User: A tryptophan on a strand of adenosylcobinamide kinase from Eubacterium pyruvativorans marks the site for this 90-residue minibinder.

Target: MNILISGGAKNGKSDIAERIVRRMMERLHKPLYYVATMMPADEEDRERIRVHRMNREGAGFQTLEAGNRILRVLDLPKTDPGGIFLVDSTTALMANEMFPAAGPGFDPGAAERVPEELASFAARTGNTVFVSDQIYEDARLPEAGAASRDLPLPDLTEVYRSALGKADCRLAAECETVLEVTAGRVKVWKGEFQCDI

Starting binder: MRRRSLEEYVERLREAIERGDVEEAAEIMREVVEQYGAPAALHRLFREVFSAGPLSPRARRAFMEAARELVERNPDLVPAYFYARSKAAR

Predicted complex (target, then binder):
Amino acid sequence: MNILISGGAKNGKSDIAERIVRRMMERLHKPLYYVATMMPADEEDRERIRVHRMNREGAGFQTLEAGNRILRVLDLPKTDPGGIFLVDSTTALMANEMFPAAGPGFDPGAAERVPEELASFAARTGNTVFVSDQIYEDARLPEAGAASRDLPLPDLTEVYRSALGKADCRLAAECETVLEVTAGRVKVWKGEFQCDI
Amino acid sequence: MRRRSLEEYVERLREAIERGDVEEAAEIMREVVEQYGAPAALHRLFREVFSAGPLSPRARRAFMEAARELVERNPDLVPAYFYARSKAAR
């Protein structure tokens, strides 16, 4: 069962998503993967990533690093596509793909590519939870993308927000279940979900 | 019979919501989904409706009520509603 979890940043979405995939692992007895999409911007980020990784591995996750090109992790020899995946987050993946640190600093092709890669990820797997942030109006461009000054800032922000919405719509079509997390509470918008978390 | 462009749908939708016509607004949204066959078309419709600036209180209420009715019947489209709610909250 593929699940899209949406909600505002820092509202407990990741904790709820981790509990869901751990219960799926207990029920299905399958490998549990954490697909880490966050790329560090500084040493504080690196330390935060290190701590979270240690905690997840103690909880039974195998970490797959996917700052970009998310489909590549499914082709790794160590990856079982029939396993359980937590993709955290689709928002960071879009930012990384659209505003890469190297090269021209802006790749508008990500707006079409990332939604299709995410949909393909969902189609090639059967037990994936996708975490998406509801930051459409408050979306901030990554520092690397901000360094690319070929476009007016308002247009680039709108391109990013639009791409996020497109990816979420594409994923909702591929997922059996769509959940929204607000203030630690779960609302079911699509499908069925027994919430005892 | 000529298919309407997305730009024509944006104009029709803006006129309906300025009148507070929730039923017509929901019908226009449904027609866009049916004609274009993709969730992204609805997202683009909503984006374009807000492109000229914020909506009047009447138009905003009609828009949000119509969008809610649509996604309750079409749960694949729920993220488009999240986007619209976010824009309307301004």

How do they meet?

Reply: All structures and binding effects here are predictions, with nothing measured. The binder's fifth helix lies against that tryptophan, Trp189, and neighboring strand residues. Its third and fifth helices both touch a helical stretch of the target, from Glu158 to Ala173.

User: What happens with binder Arg90 to Tyr?

Reply: The variant ranks far lower. Arg90, the last residue, lies against target Glu137 and near the like charge of target Arg161. With tyrosine there is no reliable placement of the binder, and the contacts do not explain why.

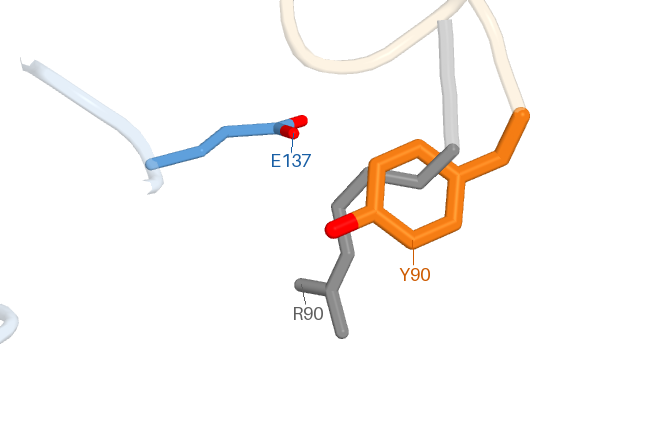
Arg90 to Tyr near Glu137, overlaid on the earlier pose, with the old side chain gray, the new one orange and target residues blue. Here and below, any dashes link polar atoms that lie close in one sampled model; the text follows the consensus of the predictions, so the two can differ.

User: And binder Phe82 to Asp?

Reply: It is predicted to be severely damaging. Phe82, in the fifth helix, rests on target Ser6, Glu180 and Trp189. Aspartate leaves the binding mode uncertain, probably because it removes a broad nonpolar surface and brings negative charge close to Glu180.

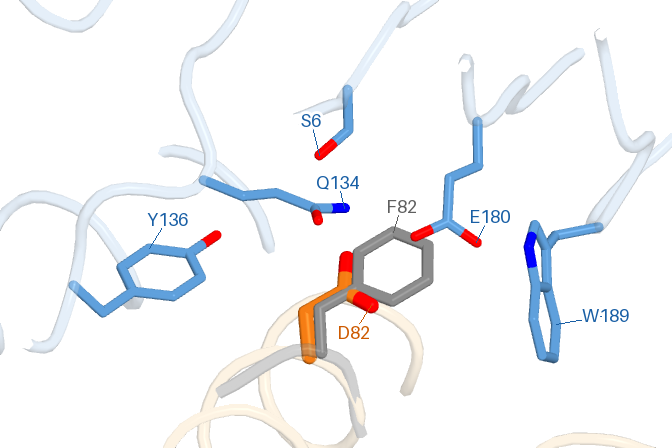
Phe82 to Asp on the earlier pose, with target Ser6, Glu180 and Trp189.

User: How does binder Arg85 to His fare?

Reply: This is a much poorer predicted binder, with no dependable docking. Arg85 forms a salt bridge from the fifth helix to target Glu180. Histidine, shorter and mostly neutral, is unlikely to replace it.

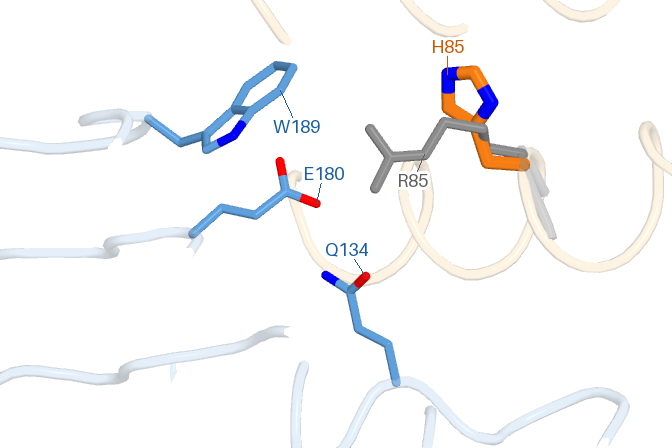
Arg85 to His, superimposed on the earlier pose near target Gln134, Glu180 and Trp189.

User: What about binder Val78 to Arg?

Reply: It ranks lower. Val78 sits against target Trp189, and with arginine the arrangement becomes doubtful. A long cationic side chain may suit this spot poorly, with target Lys190 nearby.

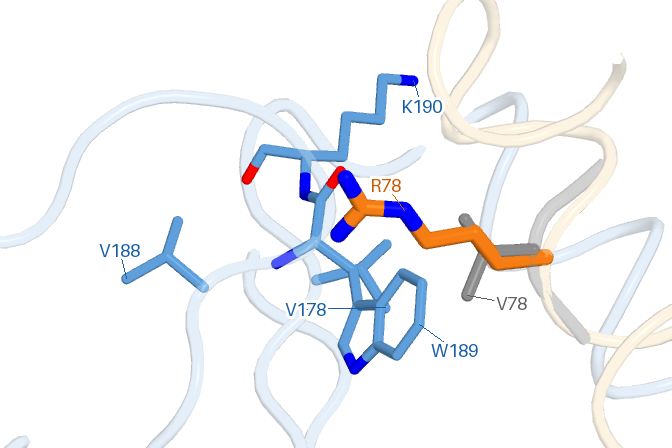
Val78 to Arg on the earlier pose, beside target Val178, Trp189 and Lys190.

User: What does Pro79 to Met do in the binder's fifth helix?

Reply: The substitution is predicted to be advantageous. Proline touches target Asp168, Cys169 and Ala172. Methionine keeps Asp168 and Cys169, leaves Ala172 and reaches Leu4 and Ser6, suggesting that it fills space between the target's helix and strand.

Elsewhere, binder His43 replaces Pro39 against Cys169. Binder Tyr83 loses its hydrogen bond to target Glu158, while binder Arg47 gains a salt bridge and a backbone hydrogen bond there. Binder Arg90 also moves clear of Arg161. This variant becomes the working design.

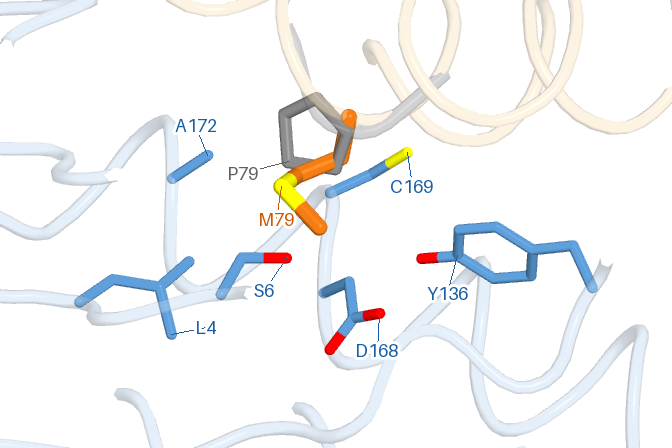
Pro79 to Met among target Leu4, Ser6, Asp168, Cys169 and Ala172.

User: And changing that Met79 to Glu?

Reply: Against the working design, it ranks far lower. Methionine's packing gives way to an unresolved binding mode. A carboxylate would plausibly be unwelcome between the target's nonpolar Leu4 and acidic Asp168.

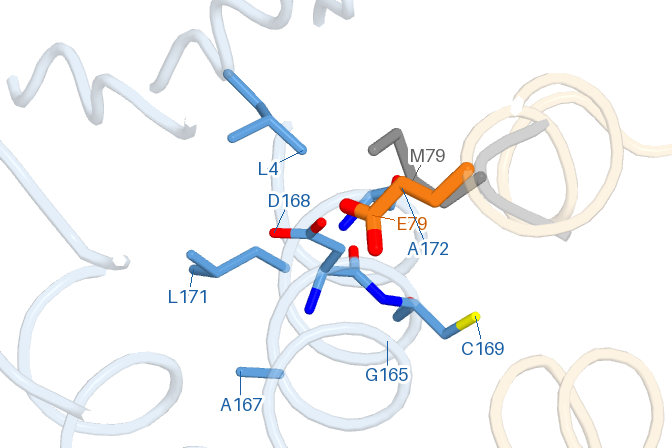
Met79 to Glu, overlaid on the earlier pose near target Leu4, Asp168 and Cys169.

User: What comes of Arg44 to Asp in the binder's third helix?

Reply: The result is a much better predicted binder. Arginine has no lasting contact with the target, whereas aspartate forms a salt bridge with target Lys166. Reversing the charge likely turns an unfavorable neighbor into a partner. The working design now carries both Asp44 and Met79.

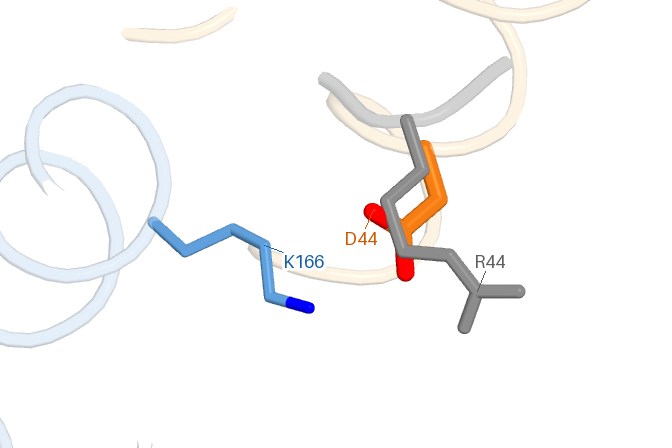
Arg44 to Asp beside target Lys166.

User: What about the same substitution a turn along, Arg47 to Asp?

Reply: This one is predicted to be damaging. Arg47 holds target Glu158 by a salt bridge and a backbone hydrogen bond, and touches Ser162. Aspartate only hydrogen-bonds to Ser162, and presumably repels Glu158.

Binder His43 and Tyr83 make new contacts with Ser162, and binder Ser86 with target Tyr136. However, binder Asp76 leaves Ala173, and binder Lys87 loses a salt bridge to Glu137.

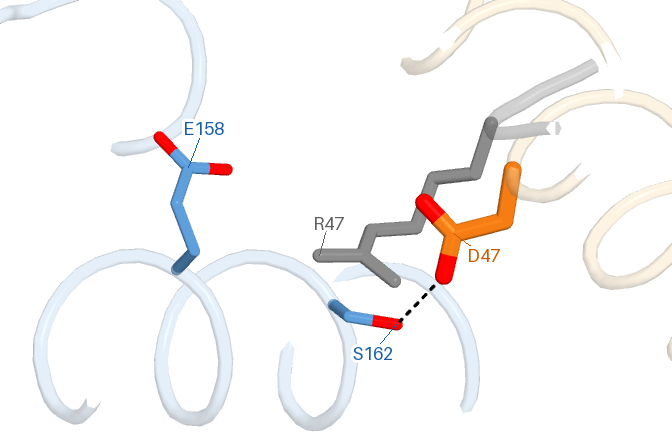
Arg47 to Asp with target Glu158 and Ser162.

User: How about binder Ala80 to Gly?

Reply: It ranks far lower. Both residues merely graze target Cys169. Binder Met79 shifts from Ser6 to Ala172, Ser86 meets Tyr136, and the bridge from Lys87 to Glu137 disappears. Glycine may loosen the fifth helix and so unsettle the side chains it presents.

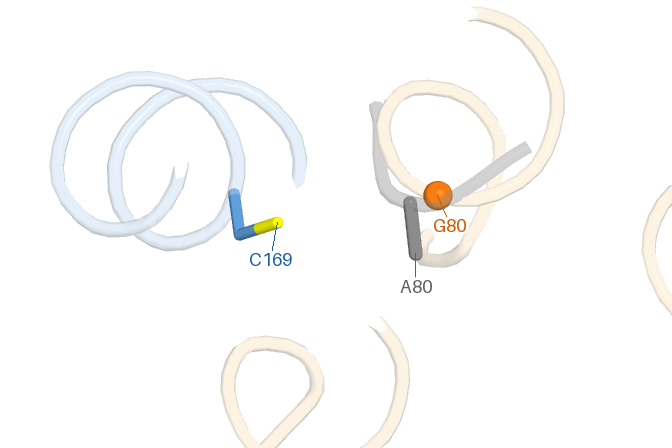
Ala80 to Gly next to target Cys169.

User: And binder Glu23 to Asp?

Reply: The prediction is that it is tolerated, with essentially no change. Neither residue at this second-helix position engages the target consistently, and the charge is preserved. The working design keeps Glu23.

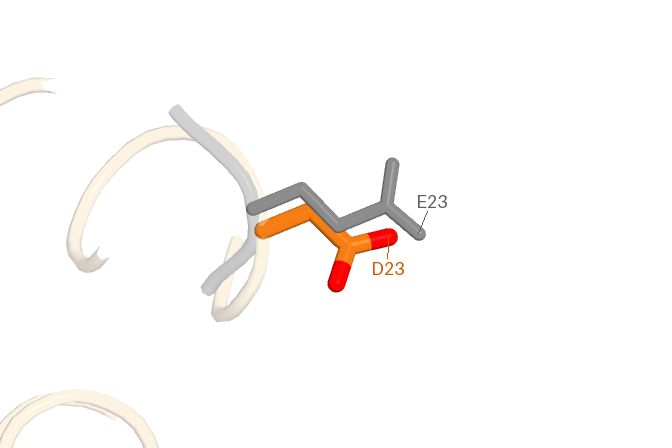
Glu23 to Asp, with no target residue close enough to show.

User: What does binder Met79 to Trp do?

Reply: It gives a far poorer predicted binder that cannot be placed with confidence. The space methionine occupies by target Leu4, Ser6, Asp168 and Cys169 may be too tight for a rigid double ring.

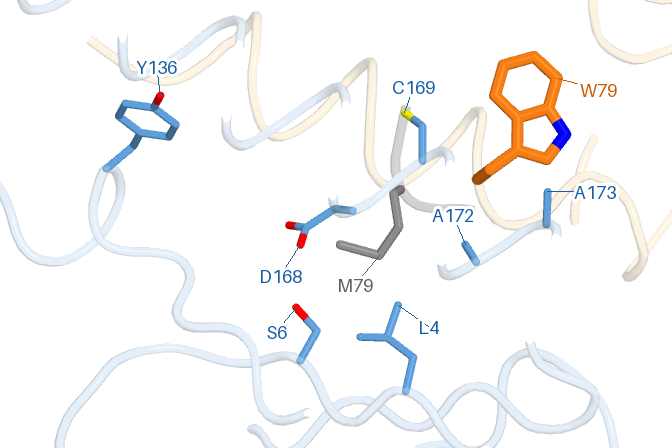
Met79 to Trp among target Leu4, Ser6, Tyr136, Asp168 and Cys169.

User: And Met79 to Lys?

Reply: Lysine is predicted to be severely damaging, and no trustworthy complex emerges. It resembles methionine in length and flexibility, so the cost probably lies in burying a charge, even with target Asp168 close by.

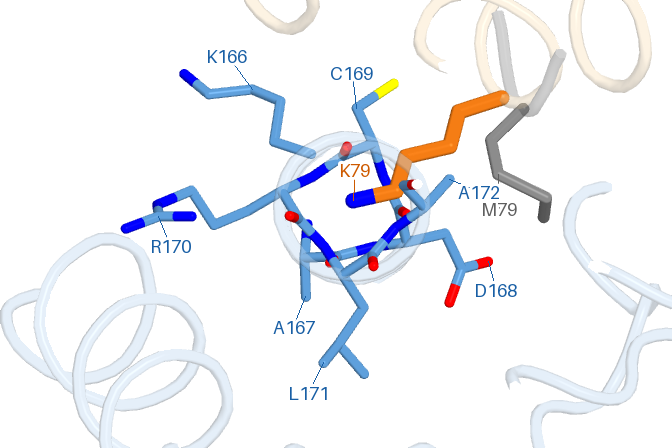
Met79 to Lys on the earlier pose, near target Asp168, Cys169 and Ala172.

User: What about binder Arg90 to His?

Reply: It ranks about level with the working design and is not carried forward. Arg90 now only brushes target Glu137, and histidine makes no persistent contact, so there seems little to lose.

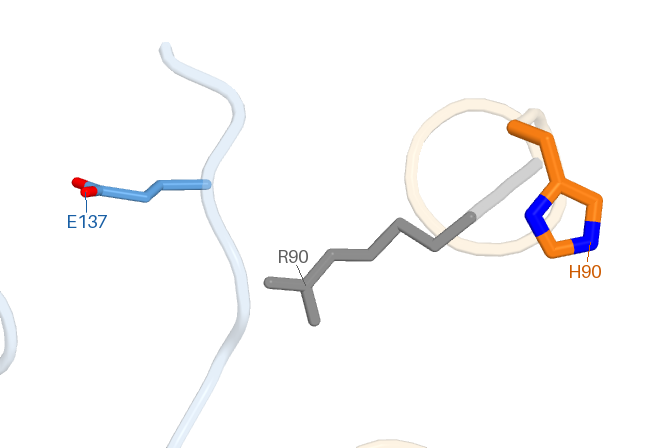
Arg90 to His near target Glu137.

User: How does binder Tyr83 to Met fare?

Reply: The variant ranks much lower. Both side chains lean on target Tyr136 from the fifth helix, so the contacts leave the drop unexplained. An aromatic ring may simply fit better against that tyrosine.

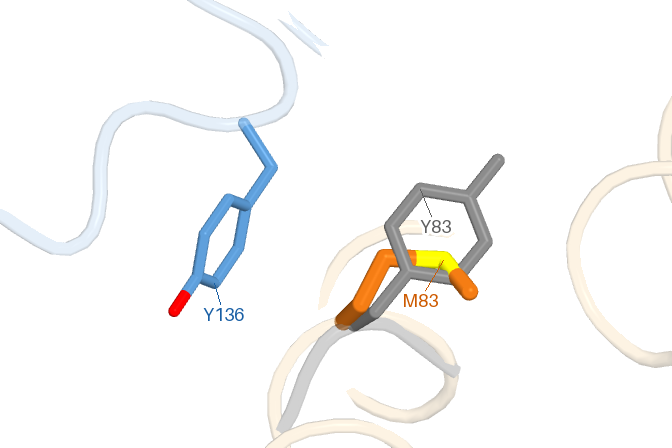
Tyr83 to Met against target Tyr136.

User: And binder Arg90 to Gln?

Reply: It is predicted to be tolerated, without a clear gain, and Arg90 stays. Glutamine skims target Glu137 just as arginine does, so a positive charge appears dispensable here. Tyrosine's large drop comes in the starting design, which makes it hard to compare.

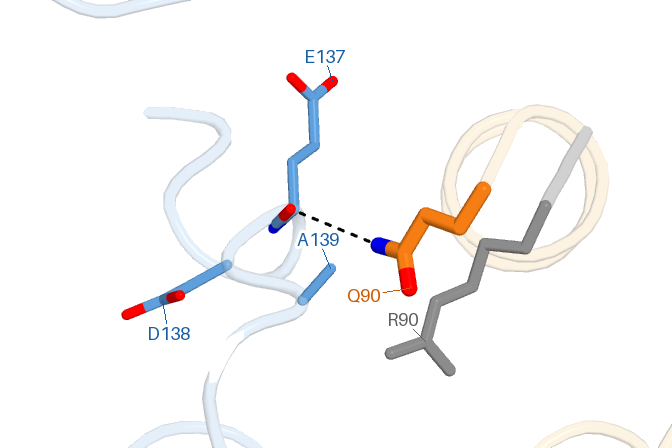
Arg90 to Gln near target Glu137, Asp138 and Ala139.

User: What happens with binder Asp44 to Tyr?

Reply: It is a far poorer predicted binder, with an uncertain position on the target. Tyrosine cannot supply aspartate's salt bridge to target Lys166. Together with the arginine result, this points to a preference for negative charge.

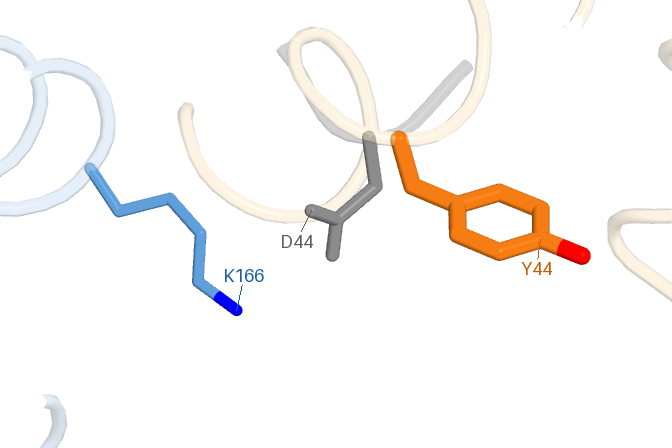
Asp44 to Tyr, overlaid on the earlier pose beside target Lys166.

User: And binder Val71 to Asp?

Reply: This substitution is predicted to be very damaging, leaving no convincing docked structure. Val71, in the fourth helix, has only a glancing contact with target Trp189. Aspartate might disrupt the binder's own packing or sit badly near that ring, but the contacts cannot settle it.

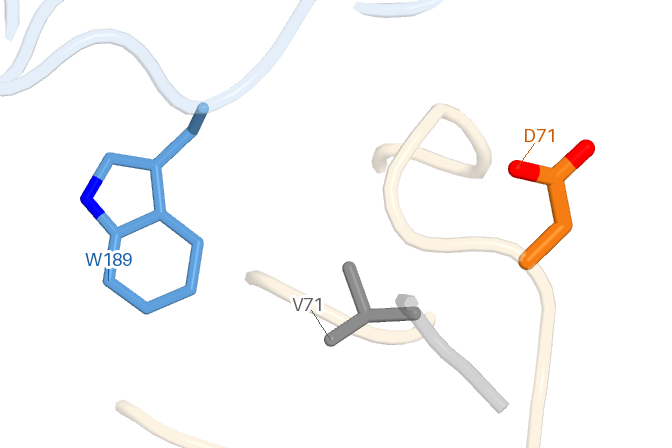
Val71 to Asp on the earlier pose, near target Trp189.

User: Which design is best overall?

Reply: The one combining Pro79 to Met and Arg44 to Asp. It ranks far higher than the start, and its interface is confidently predicted.

Final binder: MRRRSLEEYVERLREAIERGDVEEAAEIMREVVEQYGAPAALHDLFREVFSAGPLSPRARRAFMEAARELVERNPDLVMAYFYARSKAAR

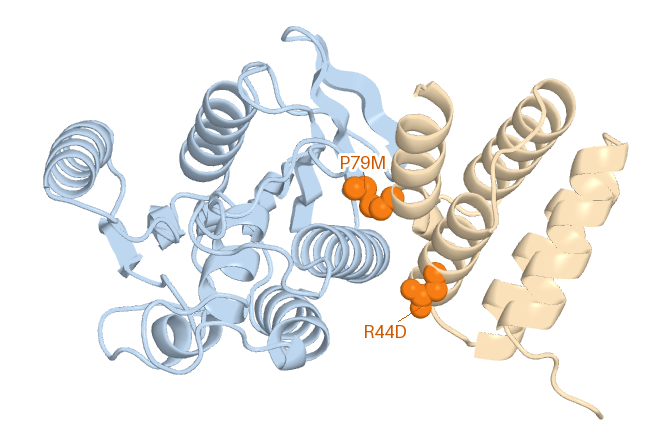
The final complex, with the target pale blue, the binder pale orange and the substituted side chains as orange spheres.

User: So what does this target want from a binder?

Reply: The predictions favor nonpolar packing flanked by complementary charges. On the binder's fifth helix, Val78, Tyr81 and Phe82 cover target Trp189, and aromatic Tyr83 meets target Tyr136. Binder position 79 does best with methionine, flexible and uncharged, reaching toward target Leu4 and Ser6.

Around this core, the models favor an acid at binder position 44 for target Lys166, and arginines at 47 and 85 for target Glu158 and Glu180. Binder Asp76 and Lys87 also pair with target Lys190 and Glu137, though neither is varied. Binder positions 23 and 90 accept some polar replacements.

The predictions argue against either charge or tryptophan at binder position 79, arginine at 78, aspartate at 71 or 82, and glycine at 80. They also disfavor giving up the ring at 83 or the salt bridges from 44, 47 and 85.